Antibody Fv variants against AB1gp38

Target, AB1gp38: MTQSYSKDEMKEKFLSGMRCLVDYWSKQAGSDKDKLEGLSHSILCMIDGVSSAMPCAIDLVLRPHPDDKQYHIDNEEQWVEDGMCINDDVYLHEGFYK

Starting Fv: VH: QVQLQESGPGLVKPSETLSLTCTVSGFSVSRRFWHWVRQAPGKGLEWLGVIRRKGSTTYNTPFTSRLTISVDTSKNQFSLKLSSVTAADTAVYYCAREKYSYFDHWGQGTLVTVSS VL: EIVLTQSPDFQSVTPKEKVTITCRASQSVFVFLHWYQQKPDQSPKLLIKHTSGLQSGIPSRFSGSGSGTDFTLTINSLEAEDAATYYCQQTVSSPWTFGQGTKLEIK

Predicted complex (target, then binder):
């Protein structure tokens, strides 16, 4: 009987995916900046669900400190809504080089 | 192990709708981004568009009014419909899987001829 | 839209020679330039990803270089099986585009 992935298994898949991308990009030709940008783009691809490293996509959910909203309102500043997902209707790797 | 295979009618009449299906085996269609590319006889490759794992699409500019790409997760398939076809739409049509913005798997291609 | 211009359009080559194919982009594509090989009556096959990343299963005689707008595919010692059409592709901005292709034939 098959089972779902445990949390620890999913953490390790994510970290292993990151290490594999570092290894891949460290071996590529090009300037340091080219490789750092390529690595960054590939990490965003992994988050967006176009990577074989992860069996699923990853939602990025914003979790501000509970006290931040009122502080910023009191100072007439913008604030971050808790629970907002920034990649549920856009694909971050596609916007990296705008 | 991952395989993509195009299917559909090889002959379509002018002004009608070209309809193709890509069957994906060995991988869930709901996990990646899936593309259609075509190649007119003796010509180069032309990107048509993409459907992403949550159903959003982007189409190449000349096709925005005529092209629909869709996914059927129950059959593990994604499809292309191109309306109001002319002889200029005669081509081999390929489906492809995106990985890190490149195509790591292609279908075998299917020729569609637009003719009376 | 980004136009990719390959050079040459056609080349007839002797086995064991070094072959160089270029791809020039109308604007920077950074490192997001990929190379595909297409043999007659076959679908394209990925050779090089991200300018210089050799795809698994591709012979080491294939290599890629460049950045920004100028890119090169090199076949160090041509084999008879390398007779094909080669395409570059950019994936930095929509619409994704391919070069017009370079056909290699064996003399």
């Amino acid at each position: 009987m098959t089972q779902s992935y445990s949390k620890d298994e999913m953490k390790e898949k994510f970290l292993s995916g990151m290490r594999c991308l570092v290894d891949y990009w460290s071996k590529q030709a090009g300037s340091d900046k080219d490789k750092l940008e390529g690595l960054s783009h590939s990490i965003l691809c992994m988050i967006d669900g176009v990577s074989s490293a992860m069996p699923c996509a990853i939602d990025l959910v914003l979790r501000p400190h509970p006290d931040d909203k009122q502080y910023h309102i009191d100072n007439e500043e913008q604030w971050v809504e808790d629970g907002m997902c920034i990649n549920d209707d856009v694909y971050l790797h596609e916007g990296f080089y705008k | 192990q991952v395989q993509l295979q195009e299917s559909g009618p090889g002959l379509v009449k002018p002004s009608e709708t070209l309809s193709l299906t890509c069957t994906v085996s060995g991988f869930s269609v709901s996990r990646r981004f899936w593309h259609w590319v075509r190649q007119a006889p003796g010509k180069g490759l032309e990107w048509l568009g993409v459907i992403r794992r949550k159903g959003s699409t982007t189409y190449n500019t000349p096709f925005t009014s005529r092209l629909t790409i869709s996914v059927d997760t129950s059959k593990n398939q994604f499809s292309l419909k191109l309306s109001s076809v002319t002889a200029a739409d005669t081509a081999v049509y390929y489906c492809a899987r995106e990985k890190y913005s490149y195509f790591d798997h292609w279908g075998q291609g299917t020729l569609v001829t637009v003719s009376s | 839209e980004i136009v990719l211009t390959q050079s040459p359009d056609f080349q007839s080559v002797t086995p064991k020679e070094k072959v160089t194919i270029t791809c020039r982009a109308s604007q920077s594509v950074f490192v997001f330039l990929h190379w595909y090989q297409q043999k007659p009556d076959q679908s394209p096959k990925l050779l090089i990803k991200h300018t210089s990343g050799l795809q698994s299963g591709i012979p080491s005689r294939f290599s890629g270089s460049g950045s920004g707008t100028d890119f090169t595919l090199t076949i160090n010692s041509l084999e008879a099986e390398d007779a094909a059409t080669y395409y570059c592709q950019q994936t930095v901005s929509s619409p994704w585009t391919f070069g017009q292709g370079t056909k290699l034939e064996i003399k």

The site combined a helical face of the target (including Y24, W25, D34, H41 and S42), its loop from G49 to A57, and its stretch from N87 to Y97. The heavy chain began over target V50, S51, Y91 and E94, and the light chain lay along target Y24, W25, Q28 and Y97. Binder residues are labelled heavy or light, and numbering is sequential along each chain. Nothing was measured experimentally: structures and binding effects alike were computed.

Design 1 was light V31L. Predicted binding against the start: better. The CDR-L1 valine had rested against target W25 and D34, and leucine kept those contacts while reaching K35. The longer aliphatic side chain probably covered this helical surface more fully, although hydrogen bonds also shifted at heavy R32 and Y100. This became the working design.

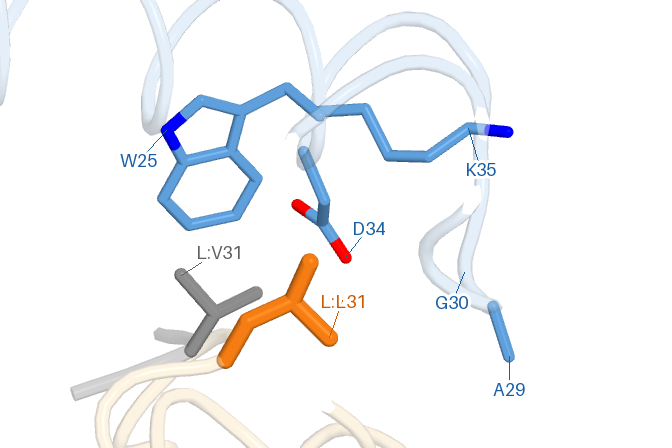
Light V31L near target W25, D34 and K35, with the old side chain gray, the new one orange and the target blue. The close-ups each come from a single predicted structure, whose polar contacts are dashed; only those that persist from model to model count as bonds in the text.

Design 2 combined heavy R52H, heavy S101L and light S52L. In brief, the prediction was far worse. Heavy R52 had formed a salt bridge with target E94, light S52 had hydrogen-bonded to target Q28 and A29, and heavy S101 had only grazed target H41 and H93. The variant could not be placed reliably, so there were no new contacts to explain the drop. It was set aside.

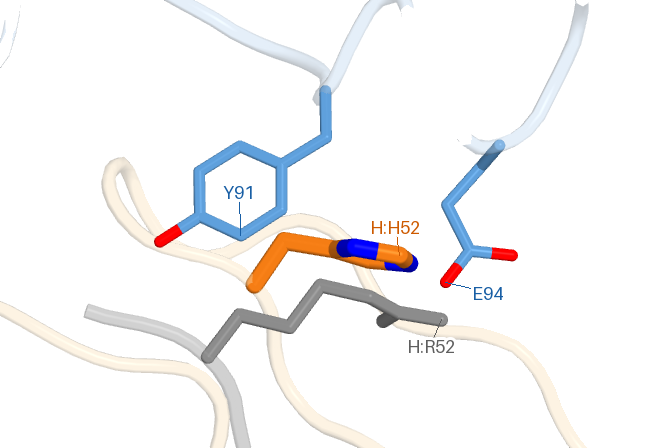
Heavy R52H with target Y91 and E94.

Carrying heavy Y100E and light F32L, design 3 improved on the working design in predicted binding. The CDR-H3 tyrosine had lain against target L21, S42, C45 and S51. Glutamate kept the C45 contact and a backbone bond to target V50, and added a hydrogen bond to S42, suggesting that a polar tip could stand in for the ring. Light L32 retained target H41 and Y97 but lost G38. Both swaps were carried forward, their separate effects unknown.

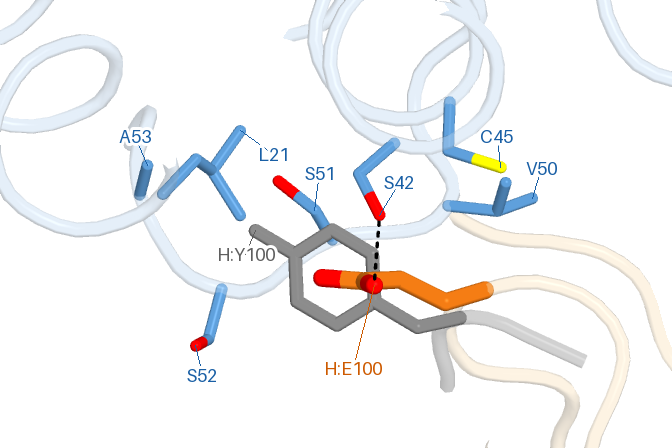
Heavy Y100E among target L21, S42, C45, V50 and S51.

When heavy K99E and light F30K were introduced in design 4, predicted binding held about steady. Heavy E99 kept the lysine's hydrogen bond to target S52, also bonded to its backbone, and settled against S51 and S52. Light K30 preserved the contact with target Y97 and formed a salt bridge with E37. A backbone bond between heavy R32 and target G49 disappeared. The added contacts brought no clear benefit, and the working design stayed as it was.

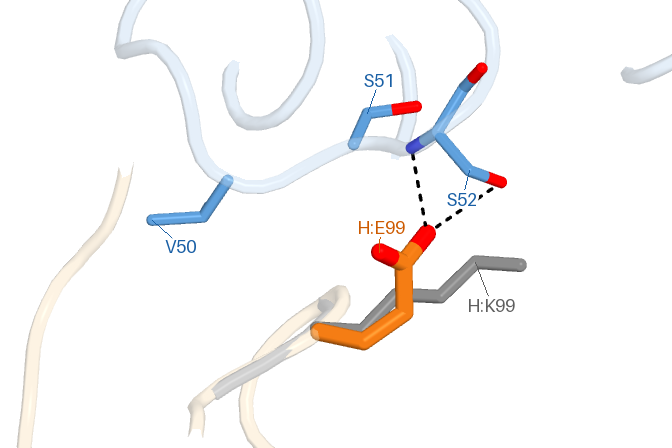
Heavy K99E beside target V50, S51 and S52.

Were heavy F33D and light L32V adopted, as in design 5, the target was expected to be held far more weakly. Heavy F33 had nestled among target V50, Y91 and H93, while light L32 had touched target H41 and Y97. No dependable bound arrangement emerged. Putting a charge into that largely nonpolar cluster was a plausible cause, though shortening light L32 may also have mattered. Neither swap was kept.

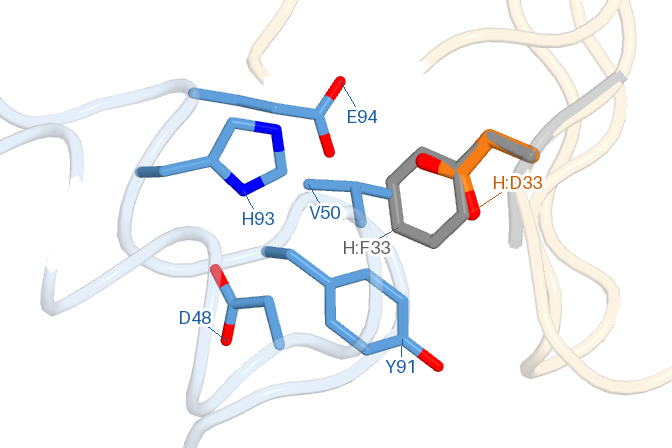
Heavy F33D, overlaid on the earlier design's pose, with target V50, Y91 and H93.

Design 6 paired heavy E98L with light H50R. Predicted binding against the working design: worse. Heavy E98 had contacted target V50 and hydrogen-bonded to H93, whereas leucine merely brushed V50. Light H50 had hydrogen-bonded to target Y24 and leaned on Y24 and W25, which arginine hardly engaged. Each swap removed both a hydrogen bond and close packing, so either could have been responsible. Both were dropped.

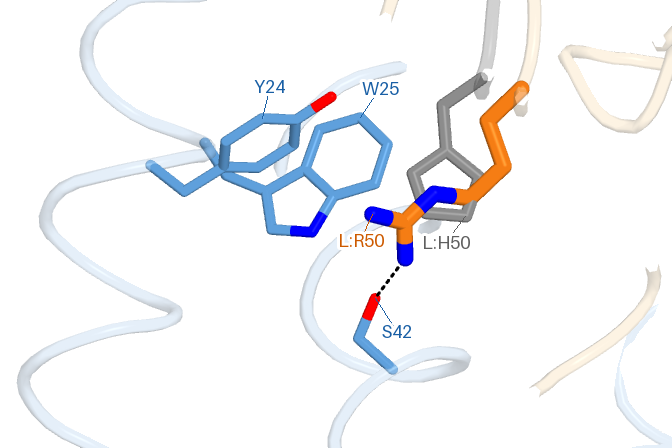
Light H50R near target Y24, W25 and S42.

Design 7 brought together heavy E100T, heavy S101F and light G53S. Summed up, its predicted binding was far worse. Previously, heavy E100 had hydrogen-bonded to target S42, and the backbone of light G53 to target Q28. The variant's placement was too uncertain to read. Losing the glutamate's reach, or crowding target H41 and H93 with phenylalanine, remained conjectures, and the working design stood.

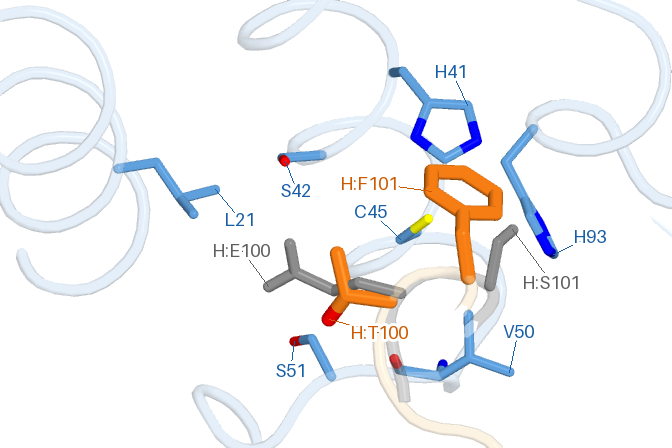
Heavy E100T and S101F, overlaid on the earlier design's pose, with target H41, S42, C45 and H93.

With heavy F33Y and light L31T, design 8 was severely impaired in modelled binding relative to the working design. Heavy Y33 met the same target V50, Y91 and H93 as phenylalanine had, and light T31 kept target D34 while also touching W25. Those contacts did not explain the size of the loss. Next door, however, heavy R32 lost its hold on target G49 and S51, so the added hydroxyl may have displaced CDR-H1. The pair was discarded.

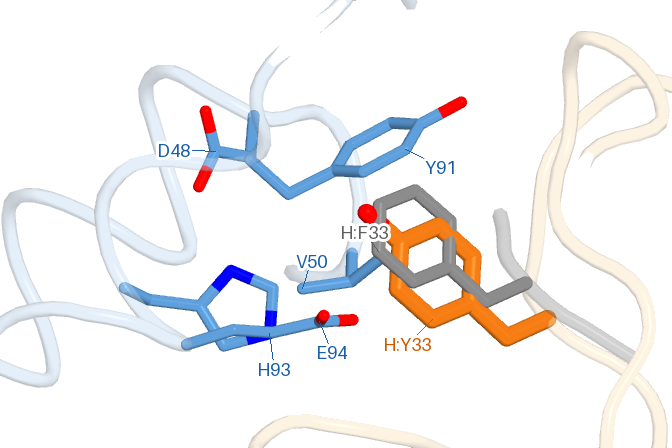
Heavy F33Y among target D48, V50, Y91 and H93.

When heavy R32Q, K54R and K99E entered the working design as design 9, predicted binding improved. Heavy K54 in CDR-H2 had formed a salt bridge with target D59. Arginine instead hydrogen-bonded to the backbone of target N87, D88 and V90 and lay against D88 and Y91, an arrangement suited to its broad, donor-rich guanidinium group. Heavy Q32 preserved the bonds to the target backbone at G49 and S51, and heavy E99 again engaged target S51 and S52 more closely than lysine had. No swap could be credited alone, and all three were carried forward.

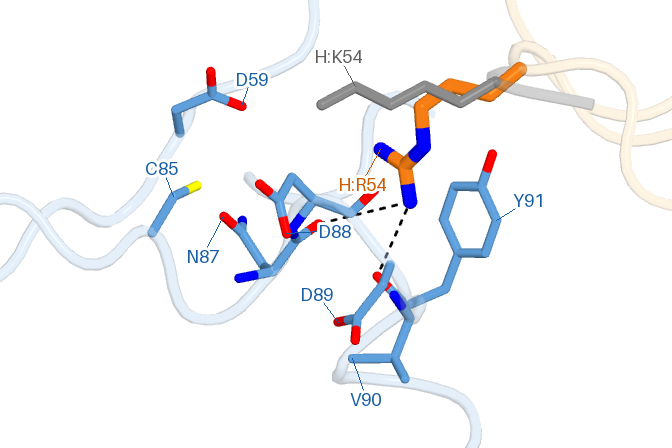
Heavy K54R with target D59, N87, D88, V90 and Y91.

Had heavy R31Q, light F30I and light H50F been adopted from design 10, the predicted hold on the target would have weakened. Heavy Q31 exchanged the arginine's contacts with target M54 and P55 for a bond to the P55 backbone, and light I30 still met target Y97. Light F50 touched target W25 and H41 but lost Y24, having no ring nitrogen for a hydrogen bond. As in design 6, that bond's loss accompanied a decline, though other swaps clouded the inference.

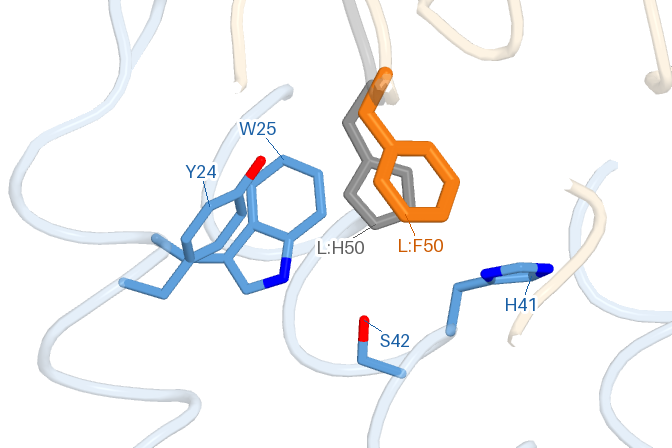
Light H50F near target Y24, W25 and H41.

Design 11 was heavy R52M with light K49M. Computed binding against the working design: worse. Heavy M52 stayed against target Y91 but, being uncharged, gave up the salt bridge to E94. Nearby heavy R54 lost its bonds to the target backbone at N87 and D88. In the framework, light M49 only skimmed target Y24, where lysine had made firm contact. Neither swap was retained.

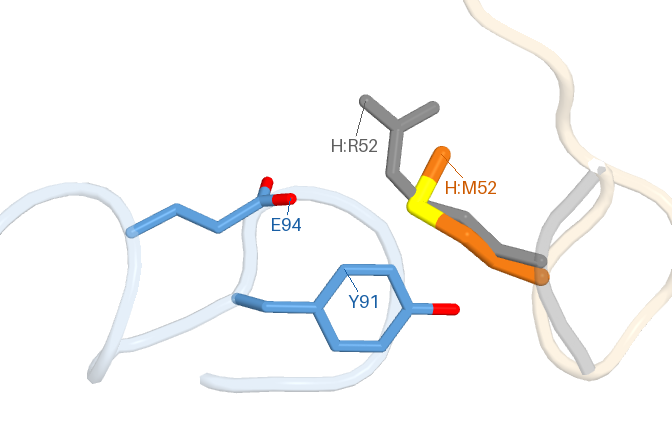
Heavy R52M beside target Y91 and E94.

Design 12 held heavy R52G alone, and in a word its prediction was worse. Removing the side chain erased the salt bridge to target E94 and most of the contact with Y91. Heavy R54 also left target N87 and D88 and paired with D59. This single swap showed that the arginine mattered in the predictions, perhaps both for its own contacts and for positioning the rest of CDR-H2. The arginine stayed.

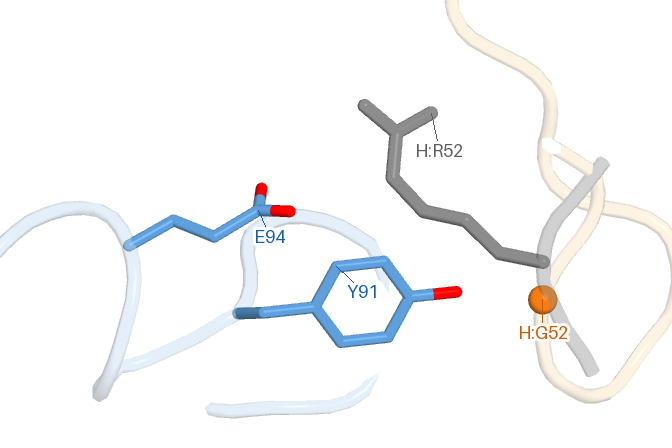
Heavy R52G with target Y91 and E94.

Carrying heavy R52H and light S52N, design 13 was impaired in predicted binding compared with the working design. Histidine touched target Y91 but offered E94 a hydrogen bond in place of the salt bridge, and heavy R54 again lost its bonds to target N87 and D88. Light N52 rested on target Q28 without the serine's hydrogen bonds to Q28 and A29. Simply remaining polar at these positions appeared insufficient, and the pair was set aside.

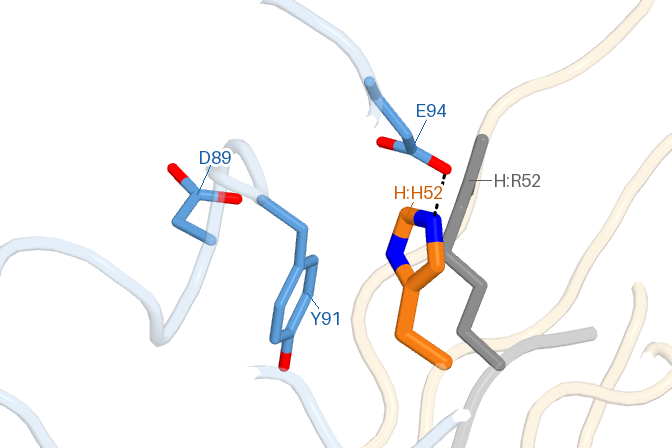
Heavy R52H near target D89, Y91 and E94.

When heavy F33M, R52N and R97D were introduced in design 14, predicted binding fell far below that of the working design. Heavy M33 kept target V50 and Y91 but lost H93. Heavy N52 kept target Y91 and bonded to the D89 backbone, but no longer reached E94. Heavy Q32 also came away from target G49, V50 and S51. Heavy position 97 made no consistent target contact before or after, so any effect of its charge reversal was presumably indirect. None was kept.

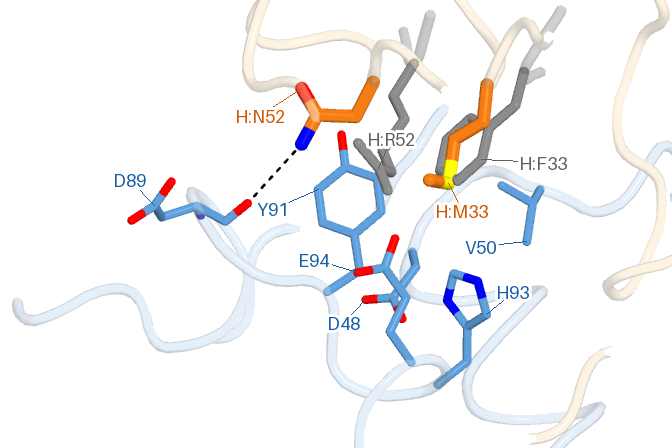
Heavy F33M and R52N with target V50, D89, Y91, H93 and E94.

Were heavy S101Y and light G53W adopted, as in design 15, the target was predicted to be held far more weakly. Tyrosine pressed against target H41 and H93, which serine had scarcely met. Tryptophan spread over target Y24, K27 and Q28, but the glycine's backbone bond to Q28 was gone. Meanwhile light L31 lost target W25, light L32 lost target H41, and heavy R53 lost target A57. The bulky rings may have propped the interface apart, and both swaps were dropped.

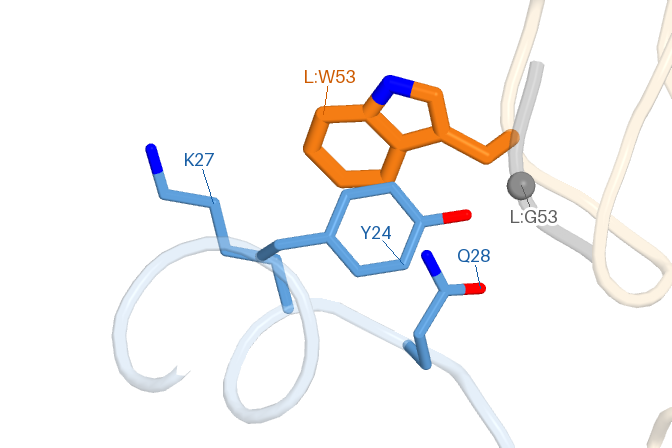
Light G53W beside target Y24, K27 and Q28.

Design 9 was the best overall, with a confidently modelled interface and far better predicted binding than the start. It carried heavy R32Q, K54R, K99E and Y100E, together with light V31L and F32L.

Final Fv: VH: QVQLQESGPGLVKPSETLSLTCTVSGFSVSRQFWHWVRQAPGKGLEWLGVIRRRGSTTYNTPFTSRLTISVDTSKNQFSLKLSSVTAADTAVYYCAREEESYFDHWGQGTLVTVSS VL: EIVLTQSPDFQSVTPKEKVTITCRASQSVFLLLHWYQQKPDQSPKLLIKHTSGLQSGIPSRFSGSGSGTDFTLTINSLEAEDAATYYCQQTVSSPWTFGQGTKLEIK

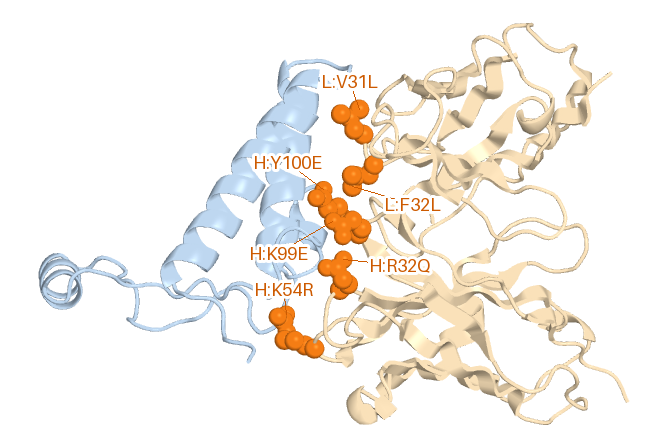
The final complex, with the target pale blue, the binder pale orange and side chains that differ from the start as orange spheres.

On the heavy chain, the predictions favored phenylalanine at 33 against target V50, Y91 and H93, and arginine at 52 to pair with target E94. The best combination also had heavy R54 donating hydrogen bonds to the target backbone around D88, heavy Q32 and E99 along the target loop from G49 to S52, and heavy E100 reaching target S42. On the light chain, they favored leucines at 31 and 32 against target W25, D34, H41 and Y97, histidine at 50 to bond with target Y24, and small residues, serine at 52 and glycine at 53, beside target Q28.

They disfavored designs that replaced heavy F33, heavy R52 or light H50, or that enlarged heavy S101 or light S52 or G53, even where the new side chain found contacts of its own. Only light V31L and heavy R52G were tried singly, so the other preferences remained inferences from combined swaps.